# Designing a minibinder against a RusA family endodeoxyribonuclease

The target is a RusA family crossover junction endodeoxyribonuclease from an unclassified Brevibacillus.

Target sequence: MTKDSAAKKFLFSIDPMGAVRTTRRQQYVDERAIRYRDYKLIIAHSALDQMRGTAKLTTALALKIVFIMPIPASWSKKKRWDALDKPHTSTPDLDNLIKGCTDALNKVVWLDDKQIVSVEATKVYGFEPRIELYVTELRGQTG

Starting binder sequence: DPNEEFFLLAMPNIDGEINLAPQRSPTGKIVERLDLPLSSLENYEVLEEFDMGEATSYRVRRKQ

This is the structural model for those sequences.
């Protein structure tokens, strides 16, 4: 089945991190909350560079997200190779990863998260931790 | 480098005051760690402005 438009691809070279629930004060004093805030800012600015002046998306959106999770350095070389591209079944939860990614890009790539009408996401091991995001505009709708 | 473009991030501090902080690109070109007063923005040429909800990011370069 052919989509109405080609997907826009974004690449974020960063260890994927799950969303952290915080109060406003915690974002300034709590170490985990600070890392999450900084994580979101890194993703947002990377997205601004990758957009190269194109306008924020205003349509209904379908997302595909691949989270490439770091393979523990403490594992043997054989175990690390065996893990490549295999499903990642440890913390953080996939739903928290999705929320962290979309929170970072809200008002950056698109106007409002409510434009997102479908999400396909997977979490796998890889040697180069990153987030691969594909954003498809669904023609004939405004979000 | 007087032609280097970089981001200045305007966001509230813990006391709610809006300060500017350089945002390091993935390459690490900007390493300034001190918060600047918002008025410091007048020292830069603003090339683009990005409303990010709770924060605003400015793509800037130093004035000639």
């Amino acid at each position: 089945m052919t989509k109405d438009s080609a997907a826009k691809k974004f690449l974020f070279s960063i260890d994927p991190m799950g969303a952290v629930r915080t109060t406003r004060r915690q974002q300034y004093v709590d170490e985990r909350a600070i890392r999450y805030r900084d994580y979101k800012l890194i993703i947002a600015h990377s997205a601004l560079d990758q957009m190269r002046g194109t306008a924020k998306l205003t349509t209904a959106l379908a997302l595909k997200i691949v989270f490439i999770m770091p393979i523990p350095a403490s594992w043997s070389k054989k175990k690390r190779w065996d893990a490549l591209d295999k499903p990642h079944t440890s913390t953080p939860d996939l739903d928290n990863l999705i929320k962290g990614c979309t929170d970072a890009l809200n008002k950056v790539v698109w106007l409002d998260d409510k434009q997102i009408v479908s999400v396909e996401a997977t979490k796998v091991y890889g040697f180069e931790p990153r987030i691969e995001l594909y954003v498809t505009e669904l023609r004939g709708q405004t979000g | 480098d007087p032609n280097e473009e970089f981001f200045l991030l305007a966001m509230p501090n813990i006391d709610g005051e809006i300060n500017l902080a350089p945002q390091r690109s993935p390459t690490g070109k900007i390493v300034e760690r001190l918060d600047l007063p918002l008025s410091s923005l007048e020292n830069y040429e603003v090339l683009e402005e990005f409303d990010m909800g709770e924060a605003t990011s400015y793509r800037v370069r130093r004035k000639q």

All structures and binding effects described here are predicted by computation rather than measured in a laboratory.

## Candidate 1: I14W

What happens when the binder's loop residue I14 becomes tryptophan?

Result: Predicted affinity is lower, and the starting binder remains the parent sequence. I14 rests against target R25 and Y28 and makes a backbone hydrogen bond to target R24. With tryptophan, the binder cannot be placed reliably, perhaps because the ring is too bulky.

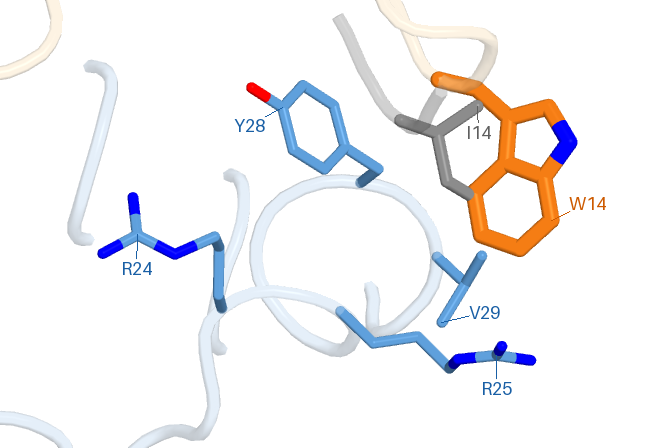
I14W beside target R24, R25, Y28 and V29, with the old side chain gray, the new one orange and target residues blue. Here and below, any dashes link polar atoms that lie close in one sampled model; the discussion ignores those that don't recur across predictions.

## Candidate 2: I14N

How does a small, polar asparagine fare at the same position?

Result: The change brings a large predicted loss, so I14 stays. No dependable binding arrangement emerges. An amide is probably a poor substitute for the hydrocarbon surface that isoleucine presents to target R25 and Y28.

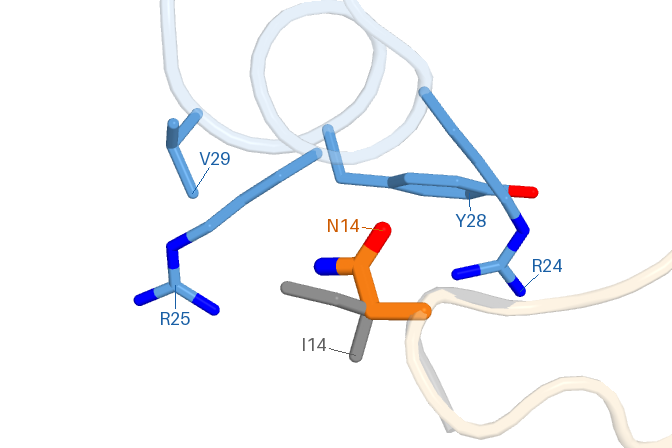
I14N, overlaid on the parent sequence's pose, near target R24, R25, Y28 and V29.

## Candidate 3: I14Q

What if binder I14 becomes glutamine, one carbon longer than asparagine?

Result: This candidate scores below the parent sequence and is dropped. Its placement is also uncertain. Extra reach apparently does not let an amide replace isoleucine against target R25 and Y28.

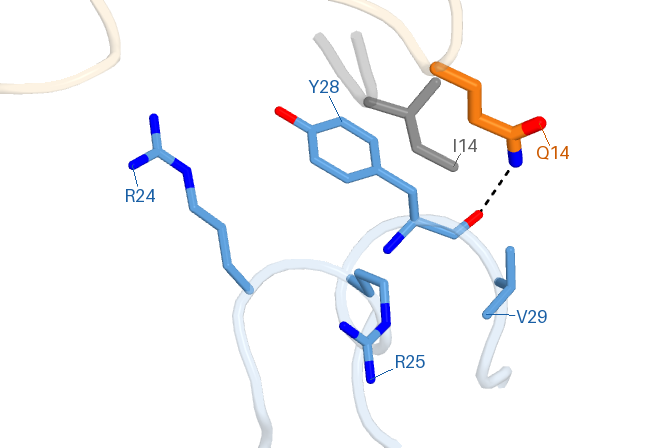
I14Q with target R24, R25, Y28 and V29.

## Candidate 4: F50I

What follows from replacing F50, in the binder's fourth strand, with isoleucine?

Result: Predicted binding is greatly reduced, and F50 is retained. Its ring lies against L48 on a target helix, whereas the variant has no trustworthy docked position. Both side chains are hydrophobic, so the ring's reach or shape probably matters.

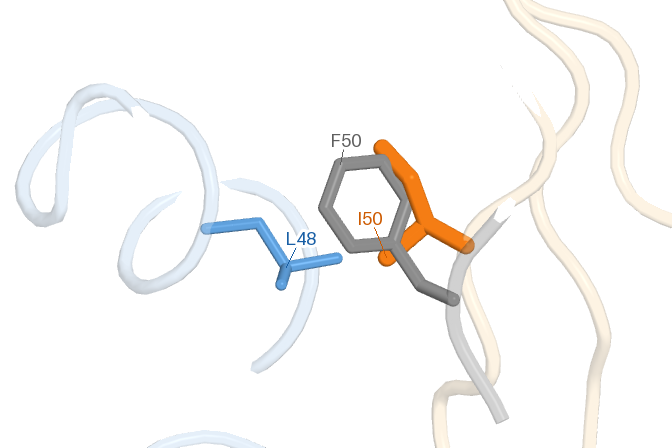
F50I beside target L48.

## Candidate 5: R24F

How does exchanging the binder's own R24, in its second strand, for phenylalanine affect the design?

Result: Predicted affinity is much higher, and R24F joins the parent sequence. The arginine has no consistent target partner, while phenylalanine settles against target L41, I42 and H45. Covering this largely nonpolar helical patch appears to outweigh the loss of binder Q23's contact with target H45.

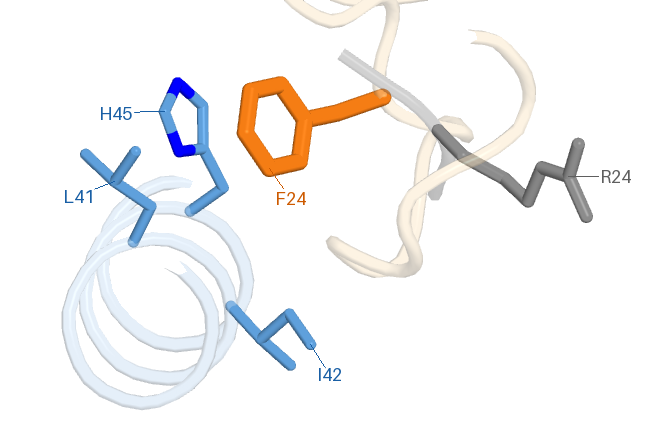
R24F with target L41, I42 and H45.

## Candidate 6: R33H

What does histidine do in place of R33, in the binder's third strand?

Result: Predicted binding is essentially unchanged, so R33 stays. Arginine forms a salt bridge with target D38 but sits near the positive charge of target R37. Histidine instead hydrogen bonds to D38, and binder F24 loses contact with target I42. Giving up both an attraction and a repulsion may roughly balance out.

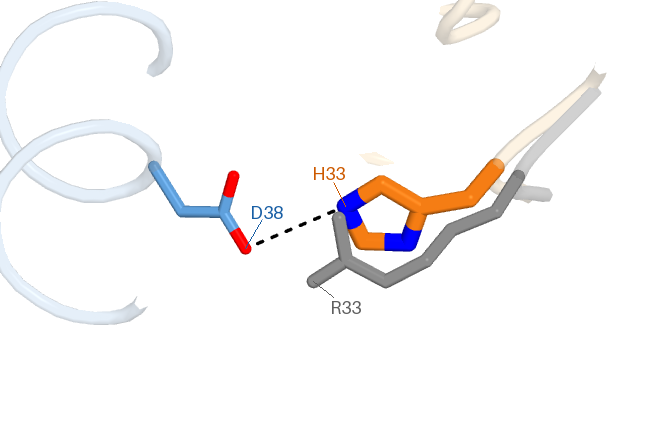
R33H beside target D38.

## Candidate 7: P26N

What is the effect of turning the binder's loop residue P26 into asparagine?

Result: The candidate scores about level with the parent sequence and is not adopted. Either residue only grazes target D49, which may explain the indifference. Binder N13 gains a backbone hydrogen bond to target R24, without evident benefit.

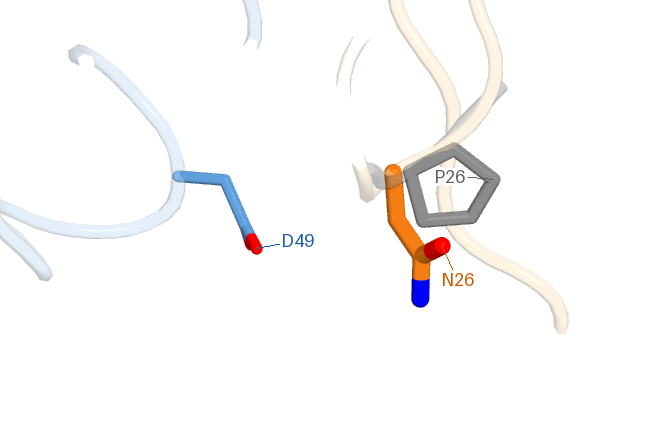
P26N near target D49.

## Candidate 8: N13D

How does the design respond when N13, in the binder's first strand, becomes negatively charged aspartate?

Result: Predicted affinity is about the same, and N13 remains. Light contact with target Y28 gives way to a backbone hydrogen bond with it. The added charge forms no salt bridge, so it may have little to contribute.

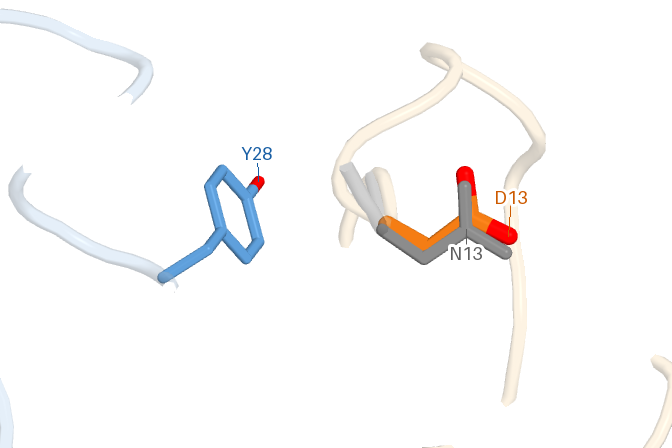
N13D beside target Y28.

## Candidate 9: A55K

What happens when the binder's loop residue A55 becomes lysine?

Result: There is a predicted gain, and A55K is carried forward alongside R24F. Alanine makes no lasting contact, but lysine reaches target L41, probably using the hydrocarbon part of its side chain. Elsewhere, binder N13 gains a backbone hydrogen bond to target R24, while binder F24 loses contact with target I42.

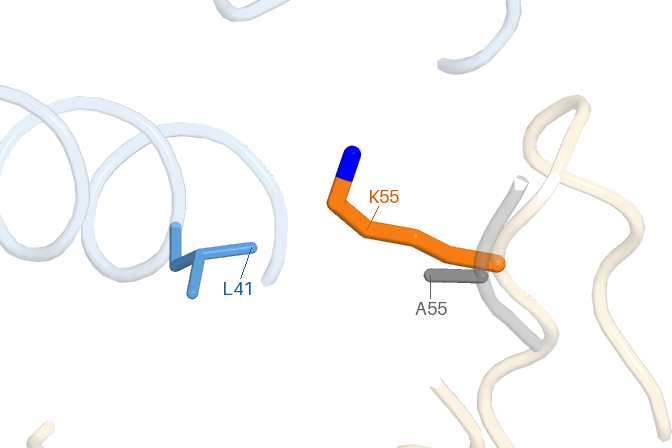
A55K beside target L41.

## Candidate 10: S57N

How does asparagine compare with S57, in the binder's fifth strand?

Result: The candidate scores far below the parent sequence, so S57 stays. Serine sits against target H45 and hydrogen bonds to it, while the variant yields no reliable complex. Asparagine can also form hydrogen bonds, so its larger size or different geometry may be the obstacle.

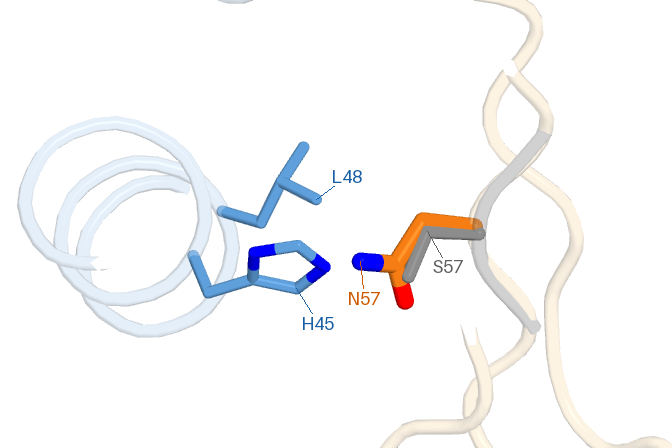
S57N, overlaid on the parent sequence's pose, near target H45 and L48.

## Candidate 11: I30K

What comes of changing the binder's loop residue I30 to lysine?

Result: Predicted binding is reduced, and I30 is kept. Both side chains touch target D38 and I42. Lysine adds a salt bridge to D38, and binder R59 gains one to target D49, so the contacts alone do not explain the loss. Possibly the charge pairs fail to repay the cost of shedding water.

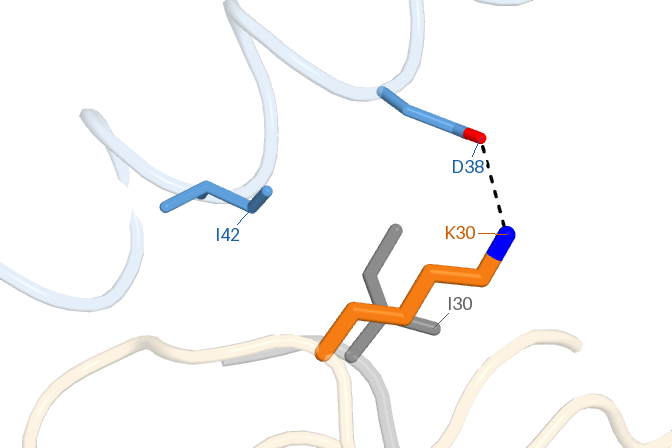
I30K with target D38 and I42.

## Candidate 12: I14T

What if binder I14 becomes threonine, which is similarly branched but smaller and more polar?

Result: This is a predicted loss, leaving I14 in place. Threonine preserves the contact with target Y28, but binder N13 loses its backbone hydrogen bond to target R24. Together, the changes at position 14 suggest that both isoleucine's size and its nonpolar character matter.

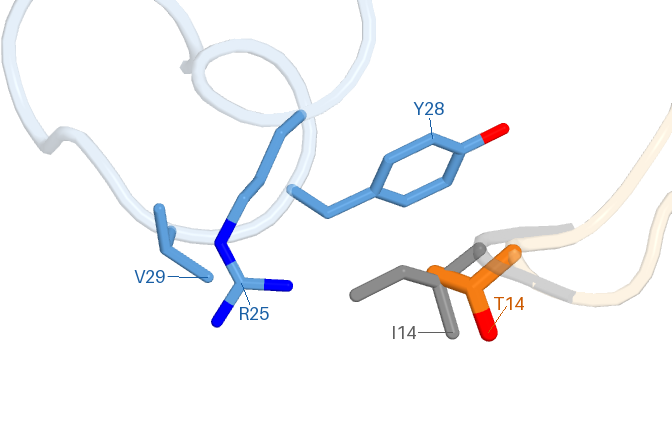
I14T with target R25, Y28 and V29.

## Candidate 13: L9Y

How does tyrosine fare in place of L9, in the binder's first strand?

Result: Predicted affinity is lower, so L9 remains. Either residue meets target L41 and H45. Binder M11 gains contact with target Y28, but binder K55 loses contact with target L41, suggesting that the larger ring disturbs the neighboring fit.

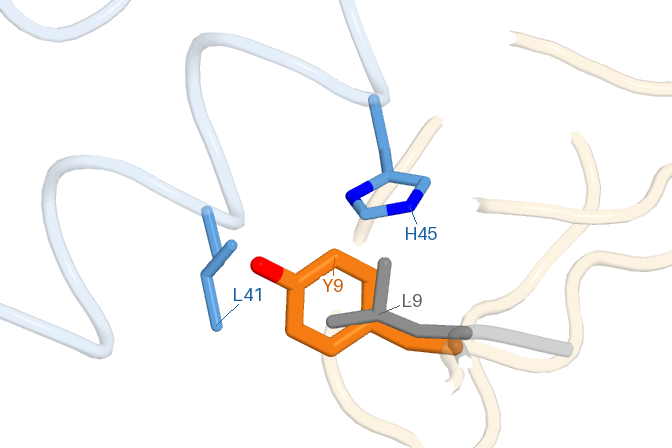
L9Y with target L41 and H45.

## Candidate 14: F24H

What happens when binder F24 becomes histidine, another aromatic residue?

Result: The predicted loss is large, and F24 is retained. Histidine still touches target L41 and H45, but binder L9 and S57 no longer nestle against H45. The smaller, more polar ring seems less able to support this cluster.

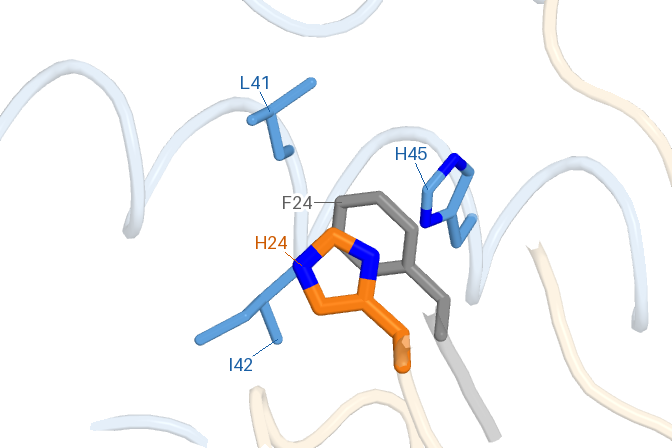
F24H with target L41, I42 and H45.

## Candidate 15: P12M

What does methionine do in place of P12, in the binder's first strand?

Result: Predicted binding is about unchanged, and P12 stays. The backbone hydrogen bond to target Y28 persists, although binder N13 loses its own to target R24. Position 12 may tolerate the change because its contact depends little on the side chain.

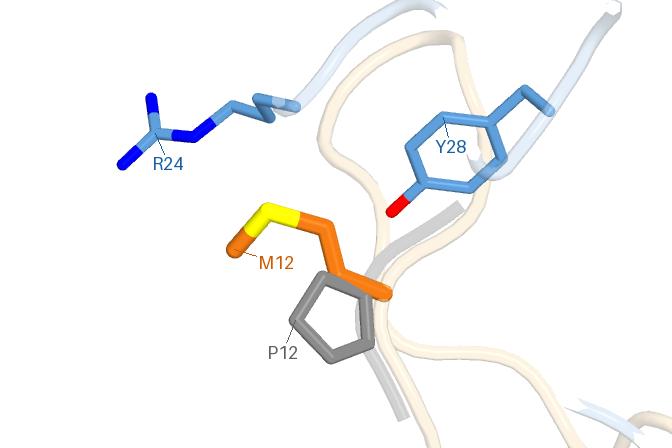
P12M with target R24 and Y28.

## Candidate 16: I30R

How does arginine compare with isoleucine at binder loop position 30?

Result: The candidate scores below the parent sequence and is set aside. Arginine gives up the contacts with target D38 and I42 and finds no stable replacement, though binder R59 gains a salt bridge to target D49. As with lysine, a long, charged side chain seems less suitable here than a compact, nonpolar one.

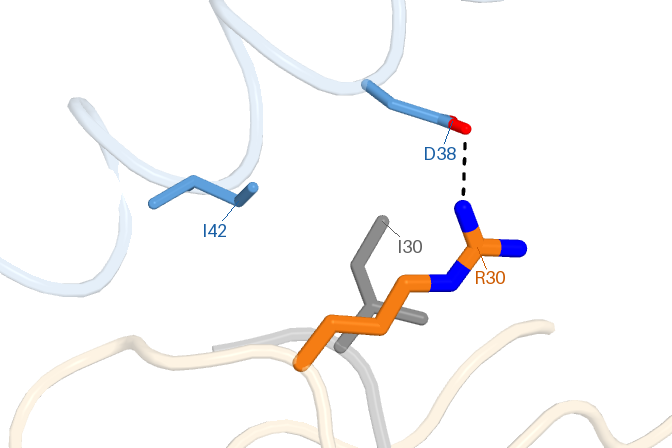
I30R near target D38 and I42.

## Candidate 17: D51W

What follows when D51, in the binder's fourth strand, becomes tryptophan?

Result: There is no clear predicted gain or loss, so D51 remains. Both versions make a backbone hydrogen bond to target K56, which probably explains why such different side chains fare alike.

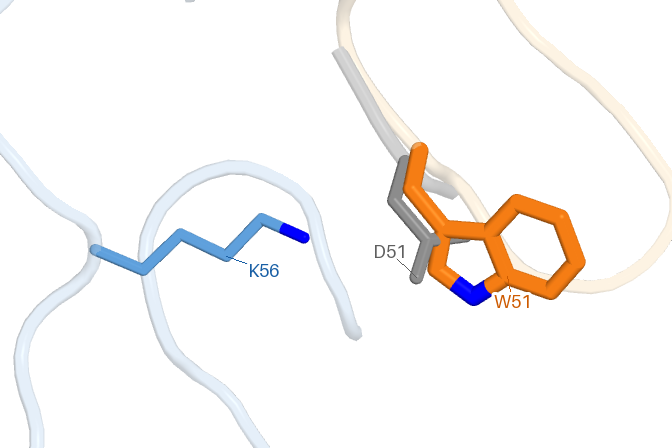
D51W beside target K56.

## Candidate 18: P22F

What is the effect of replacing P22, in the binder's second strand, with phenylalanine?

Result: Predicted binding is greatly improved, and P22F is adopted. Proline has no persistent target contact, whereas the ring lies against target R37 and L41, plausibly extending the nonpolar surface covered by binder F24. Binder R59 also no longer sits near the like charge of target R52, which may help.

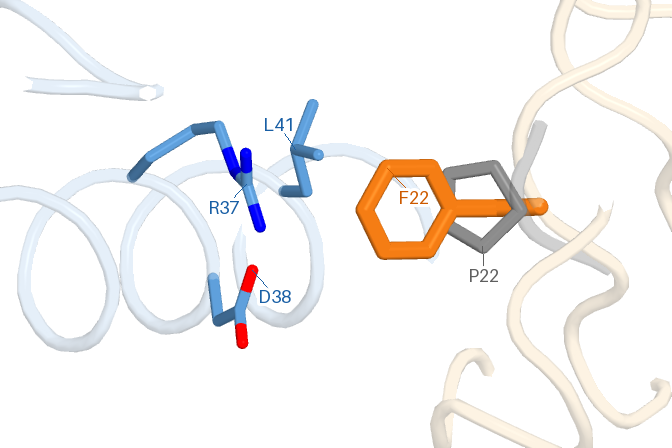
P22F with target R37, D38 and L41.

## The design with P22F, R24F and A55K

The best design overall carries these three changes, and its predicted affinity is far higher than that of the starting binder. Its interface is modelled with confidence.

Final binder sequence: DPNEEFFLLAMPNIDGEINLAFQFSPTGKIVERLDLPLSSLENYEVLEEFDMGEKTSYRVRRKQ

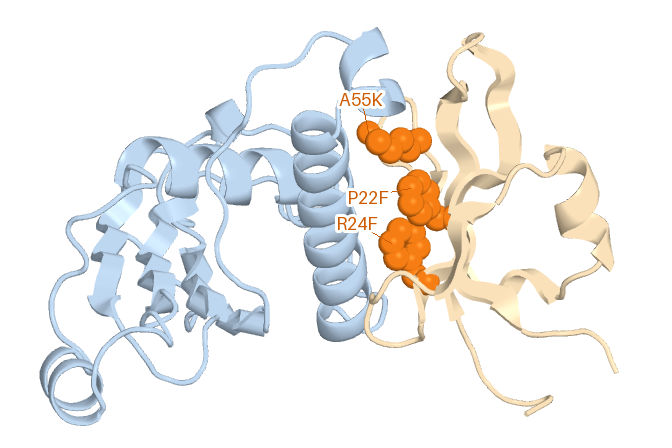
The whole final complex, with the target pale blue, the binder pale orange and the side chains changed by P22F, R24F and A55K as orange spheres.

## What this target wants from a binder

The predictions favor nonpolar coverage of the target helix from R37 to L48, especially around L41 and H45. Each gain comes from a binder position that previously lacks a stable contact: phenylalanine at 22 and 24, and a long lysine at 55.

Around these, the predictions favor keeping the binder's leucine at 9, isoleucine at 30, phenylalanine at 50 and small, hydrogen-bonding serine at 57, with isoleucine at 14 against target Y28. Binder F7 contacts target H45 and L48, and binder M52 contacts target V108, but neither is tested by a change. The changes at binder positions 12, 13, 26, 33 and 51 make little predicted difference.

The predictions argue against polar replacements at binder positions 14 and 24, extra bulk at 9, 14 and 57, positive charge at 30, and trading the ring at 50 for isoleucine. Well-fitted nonpolar contact appears to serve this surface better than added salt bridges.